# Shaping an antibody against a pterin dehydratase

The surface covered by this antibody Fv spans an N-terminal helix, the loop after it, neighboring strands and parts of two more helices. It belongs to a putative pterin-4-alpha-carbinolamine dehydratase from Flavobacteriaceae.

Target sequence: MEKLTPSSIQERIQKLPGWTYNGNAIETQLKFKDFKEAFSVMTRIAFECEALNHHPDWKNVYNQLHIALNTHDVQGITDKDFALAHKIQDILSD

Starting antibody: VH: EVQLVQSGAEVKKPGESLKISCKGSGYTFTDYLIGWVRQMPGKGLEWMGYIFPNDGFTRYSEKFKVQVTISADKSISTAYLQWSSLKASDTAMYYCARVNRKGSPFSYLDVWGQGTLVTVSS VL: DIVMTQTPLSLSVTPGQPASISCRSSQSPPNKYIKASVHWYLQKPGQSPQLLIYEDSNRASGVPDRFSGSGSGTDFTLKISRVEAEDVGVYYCMQSFSGLLTFGQGTKVEIK

Here is the predicted structure of the unmutated complex.
Amino acid sequence: MEKLTPSSIQERIQKLPGWTYNGNAIETQLKFKDFKEAFSVMTRIAFECEALNHHPDWKNVYNQLHIALNTHDVQGITDKDFALAHKIQDILSD
Amino acid sequence: EVQLVQSGAEVKKPGESLKISCKGSGYTFTDYLIGWVRQMPGKGLEWMGYIFPNDGFTRYSEKFKVQVTISADKSISTAYLQWSSLKASDTAMYYCARVNRKGSPFSYLDVWGQGTLVTVSS
Amino acid sequence: DIVMTQTPLSLSVTPGQPASISCRSSQSPPNKYIKASVHWYLQKPGQSPQLLIYEDSNRASGVPDRFSGSGSGTDFTLKISRVEAEDVGVYYCMQSFSGLLTFGQGTKVEIK
Repeated sequence: MEKLTPSSIQERIQKLPGWTYNGNAIETQLKFKDFKEAFSVMTRIAFECEALNHHPDWKNVYNQLHIALNTHDVQGITDKDFALAHKIQDILSD
Repeated sequence: EVQLVQSGAEVKKPGESLKISCKGSGYTFTDYLIGWVRQMPGKGLEWMGYIFPNDGFTRYSEKFKVQVTISADKSISTAYLQWSSLKASDTAMYYCARVNRKGSPFSYLDVWGQGTLVTVSS
Repeated sequence: DIVMTQTPLSLSVTPGQPASISCRSSQSPPNKYIKASVHWYLQKPGQSPQLLIYEDSNRASGVPDRFSGSGSGTDFTLKISRVEAEDVGVYYCMQSFSGLLTFGQGTKVEIK
């Protein structure tokens, strides 16, 4: 669990369209039809979080969901953050 | 008052190096990204890339990623755009701009520098 | 890469008449939960660009209410309800929903 370099983050974020690096986390902002859809997608994400033992900093307000991923233990971005981001991207493509 | 002040106009010859600057004031410099935009004579705006001054993270558009280097010195609230070997085709106006984006894919350029004209001719 | 296509590229308007500028993105957002939106800039002759509209429809500070913006899907529009002499310049749309920023080619607005 090692902190990724800025150049590594740059290379890897290019494979996650819709995600950006804000200097502290990789993040995305989503808008759903309604709260039921937002909560349903969050539930699917939660199963992946438990499988990876890695959890987002996220905020849901009605039909909007902001997801931010970082690894607090190293105060940076790690392979786990990108692994979870890719799982989320797969869910959102479904 | 939020401001971005760029270094003065440059007249250079092909093959010379150049580093132009963009100094931010009136806000916490390390809280925002700084982007660079090229405008060739008589042409439109082209996005070049950005830097996060806090940690030096950069992201370039594909067109520019081997042509220029974007850097910053957060201790003096300054971002830089740099060429190792200028070409005549680098003749353009270059703007820096503050990227307003806070946990959102909806980034926009809310404050612009005055521009730096770079002329490269033999 | 996303291409932003503006139409028209040039517009000659009688003062007081309306004007409309279209902007179209070449791609949909990366997934259905990311709403495509654009930002509009005006570059007056001899000046730096300035933010006019952000996130489709929000006017930047100091922008008159004769400017309005809208968007749906991959199609976005800037409208000027009554063009004034001070509105002369080049208008650019810009997308930011792909993780990189991309400008349209610009629309030159002139008074005839």

Every structure and binding outcome here comes from computation rather than experiment. Numbering runs sequentially along each chain, not by an antibody scheme. Each design is compared with the parent sequence, meaning the best one so far.

## The target loop and its flanks

Design 1 logs heavy-chain Ser104Gly + light-chain Ser98Gly. Predicted affinity improves. Both swaps remove a small polar side chain that only grazes the target. Light-chain Gly98 now lies near target Gly18, Trp19 and Thr20, while light-chain Asn31 gains a hydrogen bond to the backbone of target Leu92. Glycine may let the antibody's loops settle closer, but neither swap can be credited alone. Both enter the parent sequence.

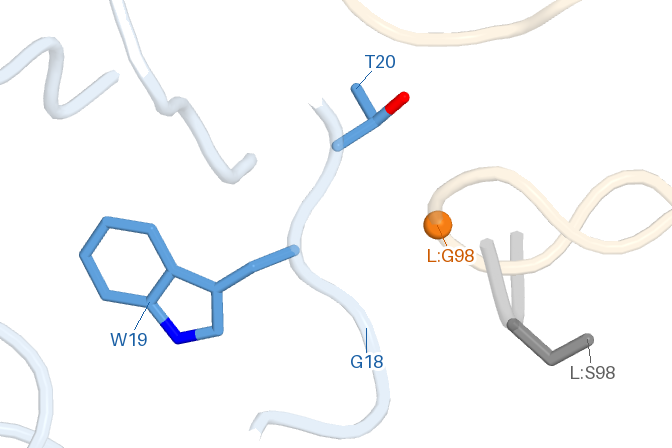
Light-chain Ser98Gly is overlaid beside target Gly18, Trp19 and Thr20, with the old residue gray, the new orange and the target blue. Throughout, dashed lines are the polar contacts of just the one model drawn; some don't hold up in repeat predictions, and the text doesn't count them.

With heavy-chain Phe52Ser + light-chain Gly99Tyr in place, design 2 is predicted to underperform the parent sequence. The serine trades the ring's packing on target Gly23 for a hydrogen bond to the backbone of target Asn22. The tyrosine, for all its bulk, merely brushes target Ile13, Trp19 and Thr20. Either swap could be responsible.

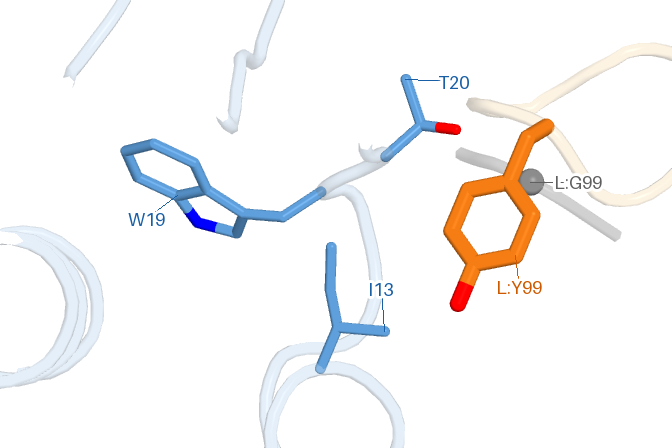
Light-chain Gly99Tyr appears with target Ile13, Trp19 and Thr20.

For design 3, light-chain Ile34Val, the computed effect on binding is unfavorable. Isoleucine reaches both target Gly18 and Leu30, whereas valine, one carbon smaller, keeps only Gly18. Light-chain Tyr33 picks up target Leu30, but light-chain Asn31 lets go of target Leu92. The extra carbon seems to help seat CDR-L1, the first light-chain binding loop.

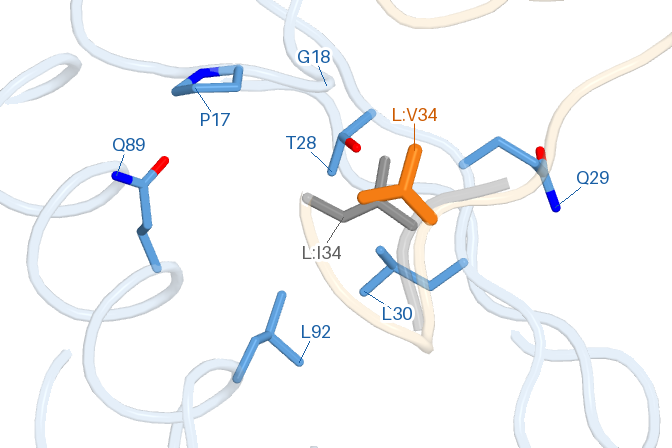
Light-chain Ile34Val sits among target residues including Gly18, Leu30 and Leu92.

Light-chain Gly98Arg probably leaves design 4 binding far less tightly, according to the prediction. No reliable pose emerges, so the new contacts are unknown. Glycine lies beside target Gly18 through Thr20, where a long, charged side chain may have no room.

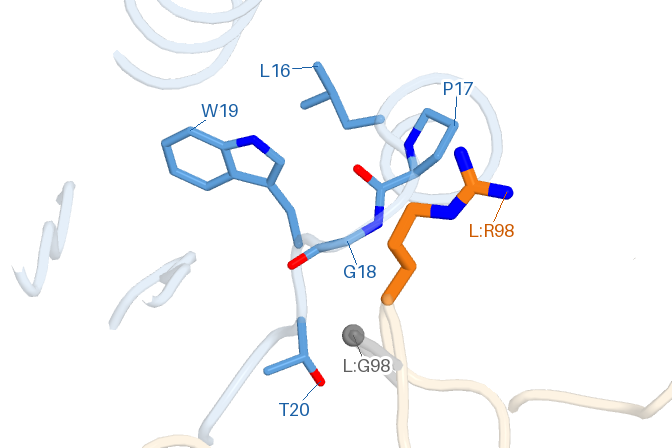
Light-chain Gly98Arg is laid onto the parent's pose beside target Leu16 through Thr20.

It seems that light-chain Gly98Leu, design 5, is strongly unfavorable to predicted binding. The antibody shifts, leaving the leucine in faint contact with target Pro17, Gln89 and Leu92, and heavy-chain contacts with target Pro6 and Ile9 disappear. Since leucine is uncharged, bulk is the likelier problem shared with arginine.

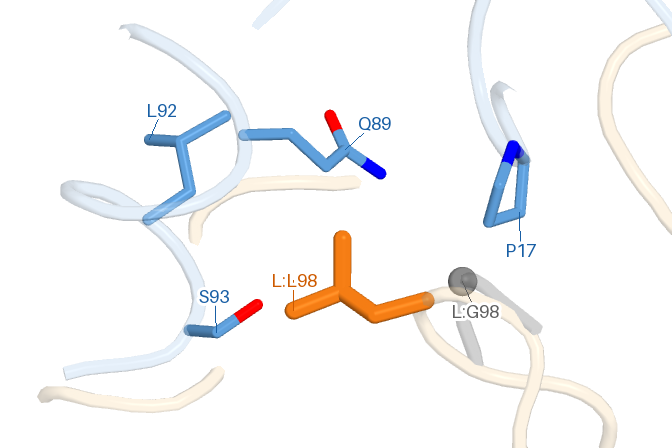
Light-chain Gly98Leu is overlaid near target Pro17, Gln89, Leu92 and Ser93.

## The heavy chain on the helix, loop and strand

Design 6 logs heavy-chain Phe52Asn. Predicted affinity falls sharply. The phenyl ring rests on target Gly23, while asparagine only skims that residue and target Asn22. Glycine leaves its backbone exposed, and a broad, flat ring probably covers it better than a small polar group can.

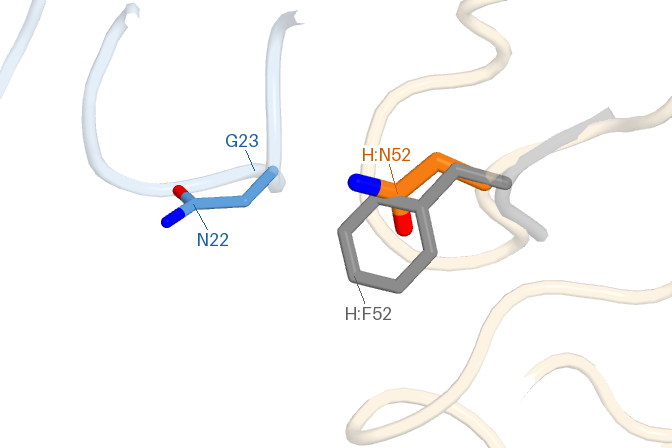
Heavy-chain Phe52Asn appears with target Asn22 and Gly23.

With heavy-chain Arg101His + heavy-chain Phe106Tyr, design 7 is expected to bind less well than the parent sequence. Histidine keeps arginine's packing on target Asn22 and the hydrogen bond to its backbone, and tyrosine lies against target Gln29 as phenylalanine does. These local contacts do not explain the decline, although the light chain loses contacts with target Leu30 and Leu92.

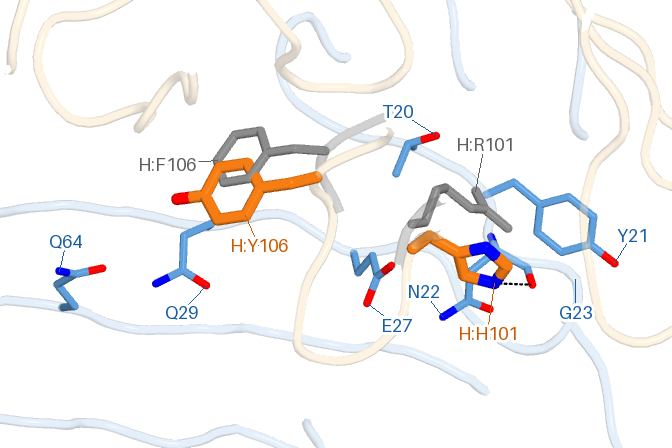
Heavy-chain Arg101His + heavy-chain Phe106Tyr are drawn with target residues including Asn22, Glu27 and Gln29.

For design 8, heavy-chain Asp55Gly + heavy-chain Arg59Asn, the modelled effect on binding is very unfavorable. Aspartate touches target Pro6 and hydrogen-bonds to target Tyr21, and glycine does neither. Heavy-chain position 59 makes only glancing contacts before and after. Losing the aspartate is a plausible cause, but the paired swaps leave that unproven.

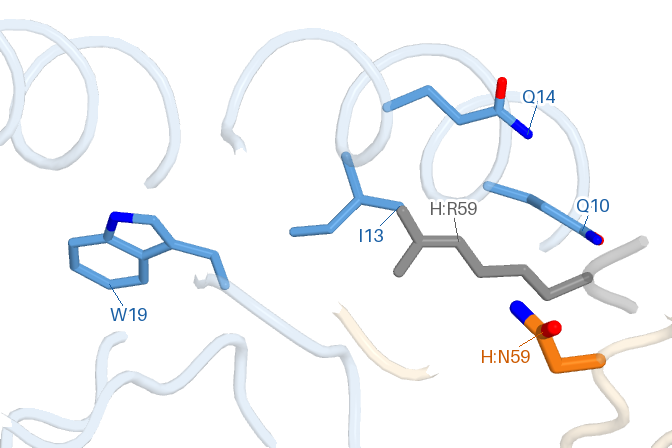
Heavy-chain Arg59Asn appears with target Gln10, Ile13, Gln14 and Trp19.

Heavy-chain Phe57Met probably leaves design 9 with much weaker predicted binding. Phenylalanine spans target Pro6, Ile9 and Gln10 on the helix and Tyr21 on the loop. Methionine retains only the last two. It is hydrophobic too, so the ring's shape and rigidity appear to matter.

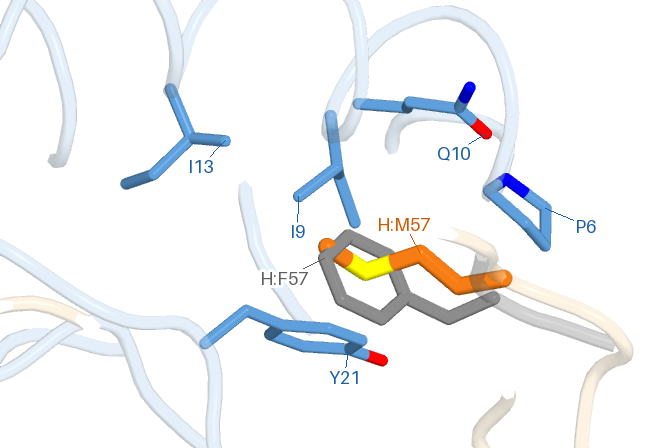
Heavy-chain Phe57Met is shown beside target Pro6, Ile9, Gln10, Ile13 and Tyr21.

It seems that heavy-chain Ser107Phe, design 10, is favorable to computed binding. Serine has no lasting contact, whereas the ring settles against target Thr20. The backbones of heavy-chain Pro105 and light-chain Gly99 gain hydrogen bonds to that same threonine. Meanwhile, heavy-chain Arg101 exchanges its hydrogen bond to target Asn22 for a salt bridge with target Glu27. Filling this gap may steady the surrounding loops, and the swap joins the parent sequence.

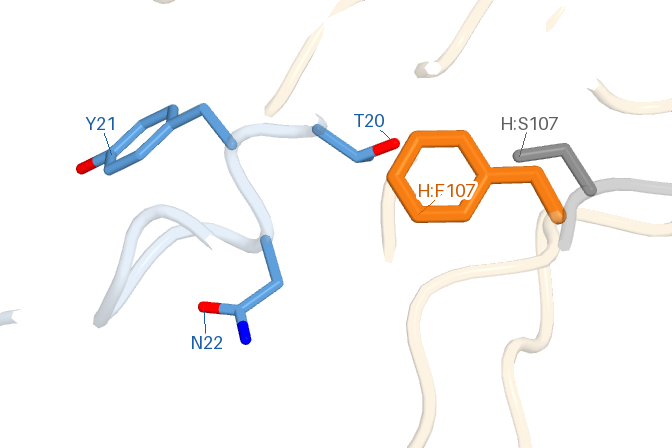
Heavy-chain Ser107Phe appears with target Thr20, Tyr21 and Asn22.

## The strand side and the helix side

Design 11 logs light-chain Ile34Glu. Predicted affinity drops steeply. The antibody adopts another pose, in which glutamate just grazes target Lys31 instead of covering target Gly18 and Leu30. A carboxylate is costly to strip of water, which probably makes it a poor fit for that nonpolar patch.

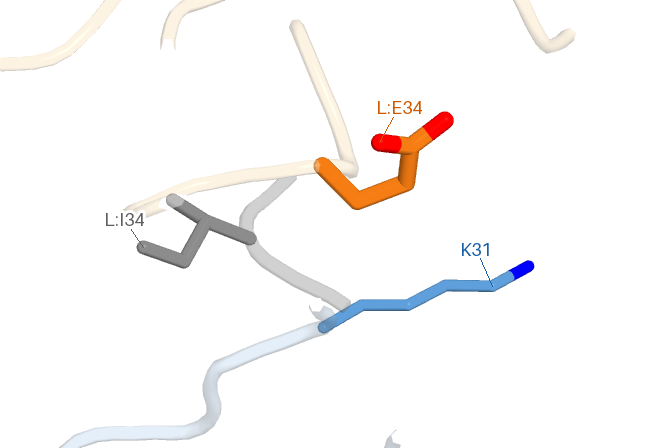
Light-chain Ile34Glu is overlaid near target Lys31.

With heavy-chain Phe57Asp in place, design 12 is predicted to fall far short of the parent sequence. It yields no trustworthy pose to inspect. A short, charged side chain presumably cannot replace the ring's broad packing between the target helix and target Tyr21.

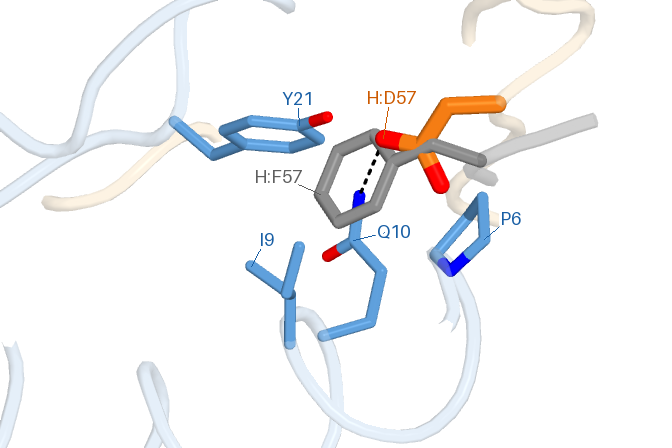
Heavy-chain Phe57Asp is drawn with target Pro6, Ile9, Gln10 and Tyr21.

For design 13, heavy-chain Pro105Thr + light-chain Lys35Tyr, the predicted effect on binding is unfavorable. Threonine still covers target Glu27 through Gln29, but loses proline's contact with target His66 and its backbone hydrogen bond to target Thr20. Tyrosine spreads over target Gln29 through Lys31, yet lacks lysine's backbone-to-backbone bond with target Gln29. Added packing may not repay the lost backbone bonds, though the swaps cannot be judged separately.

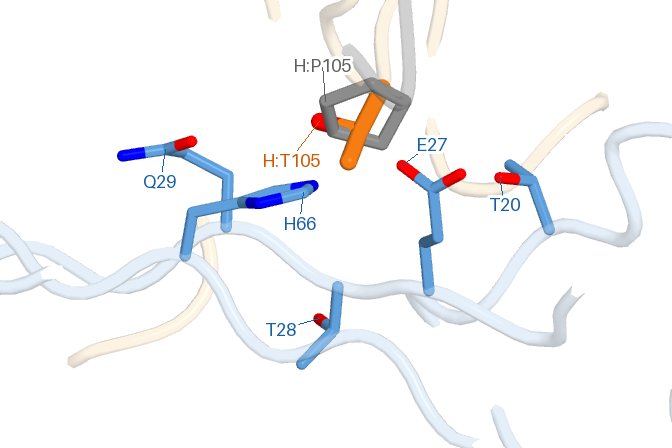
Heavy-chain Pro105Thr appears with target Thr20, Glu27, Thr28, Gln29 and His66.

Heavy-chain Phe107Ser + light-chain Ile34Leu probably leaves design 14 binding less tightly, as modelled. The serine undoes design 10, removing the ring's packing on target Thr20, and both backbone hydrogen bonds to that residue go too. Leucine, branched differently from isoleucine, touches target Gly18 but misses target Leu30. The reversal alone could explain the result, so leucine's own cost is uncertain.

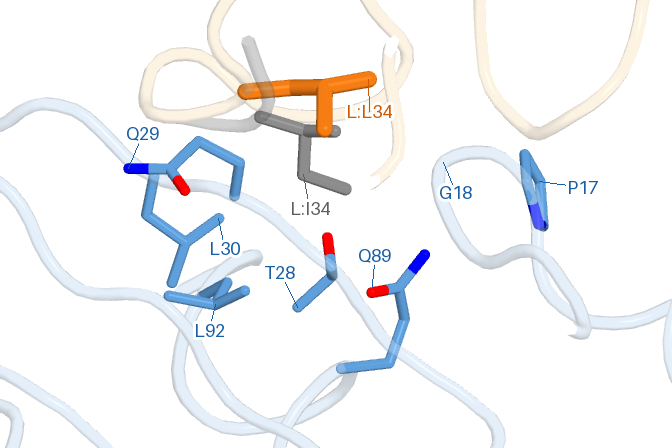
Light-chain Ile34Leu sits among target residues including Pro17, Gly18 and Leu30.

It seems that heavy-chain Phe57Tyr, design 15, is highly unfavorable to predicted binding. The antibody docks differently, with the ring against target Lys15 instead of its four former partners. Tyrosine adds only a hydroxyl, which suggests that the original site lacks either room or a hydrogen-bond partner for it.

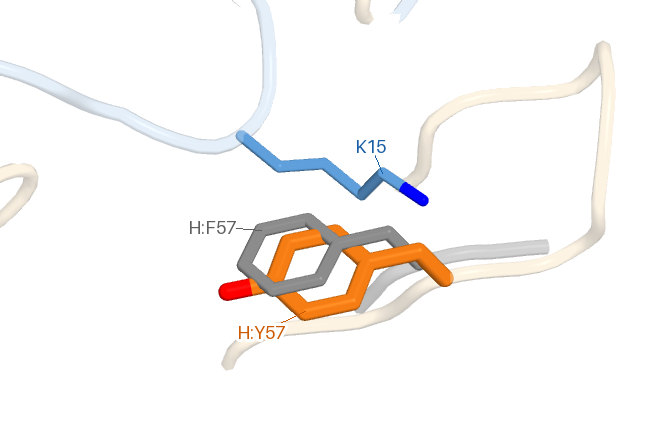
Heavy-chain Phe57Tyr is overlaid near target Lys15.

## The first binding loop of each chain

Design 16 logs heavy-chain Leu33Phe. Predicted affinity rises. Leucine makes no consistent contact, while phenylalanine reaches target Tyr21 and Asn22. The longer, flatter side chain appears to extend coverage of the target loop without disturbing other contacts. It is carried into the parent sequence.

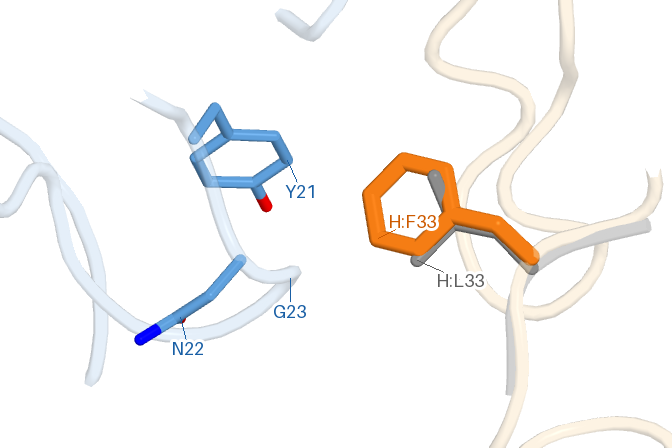
Heavy-chain Leu33Phe appears with target Tyr21, Asn22 and Gly23.

With light-chain Tyr33Met + light-chain Ile34Tyr, design 17 is predicted to bind far more weakly than the parent sequence. Light-chain Tyr33 pairs its backbone with that of target Lys31, nestles against target Phe32, Glu37 and Leu92, and hydrogen-bonds to that glutamate. After the swaps the pose changes: methionine lands on target Gly18, and the new tyrosine meets target Gln29, Leu30 and Gln64. Either the missing ring or the added bulk next door could displace the loop.

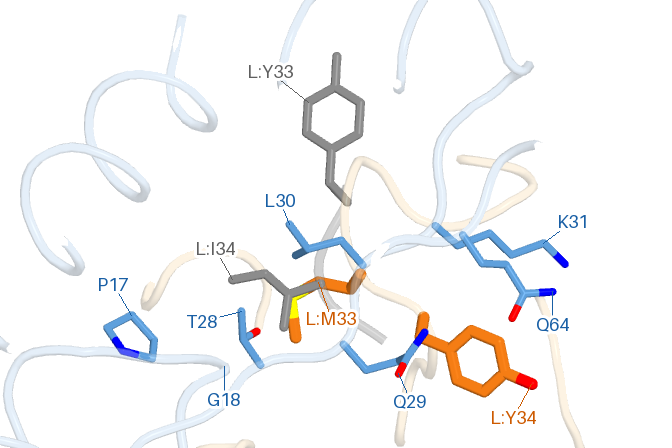
Light-chain Tyr33Met + light-chain Ile34Tyr are drawn with target residues including Gly18, Gln29, Leu30 and Lys31.

## The whole interface

Design 16 is the best overall, with a confidently modelled interface and far better predicted binding than the start. It carries heavy-chain Leu33Phe + Ser104Gly + Ser107Phe and light-chain Ser98Gly.

Final antibody: VH: EVQLVQSGAEVKKPGESLKISCKGSGYTFTDYFIGWVRQMPGKGLEWMGYIFPNDGFTRYSEKFKVQVTISADKSISTAYLQWSSLKASDTAMYYCARVNRKGGPFFYLDVWGQGTLVTVSS VL: DIVMTQTPLSLSVTPGQPASISCRSSQSPPNKYIKASVHWYLQKPGQSPQLLIYEDSNRASGVPDRFSGSGSGTDFTLKISRVEAEDVGVYYCMQSFGGLLTFGQGTKVEIK

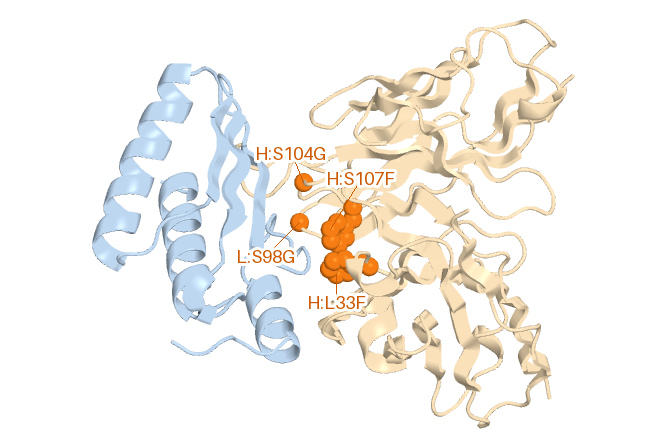
The final complex shows the target in pale blue, the antibody in pale orange and the changed side chains as orange spheres.

The predictions favor heavy-chain phenylalanines around the target loop: Phe33 on target Tyr21 and Asn22, Phe52 on target Gly23, Phe107 on target Thr20, and Phe57 bridging to the helix. At that last position, methionine, aspartate and even tyrosine fare much worse.

On the light chain, they favor isoleucine at position 34, spanning target Gly18 and Leu30, and glycine over bulky residues at position 98. Evidence from paired swaps, which is less direct, supports keeping light-chain Tyr33 and Lys35 along the target strand, and heavy-chain Asp55 and Pro105 for their hydrogen bonds to the target loop.

Overall, the predictions favor adding nonpolar rings where heavy-chain side chains fall short of the target. They disfavor crowding close approaches, putting charge on nonpolar patches and reshaping side chains that already fit.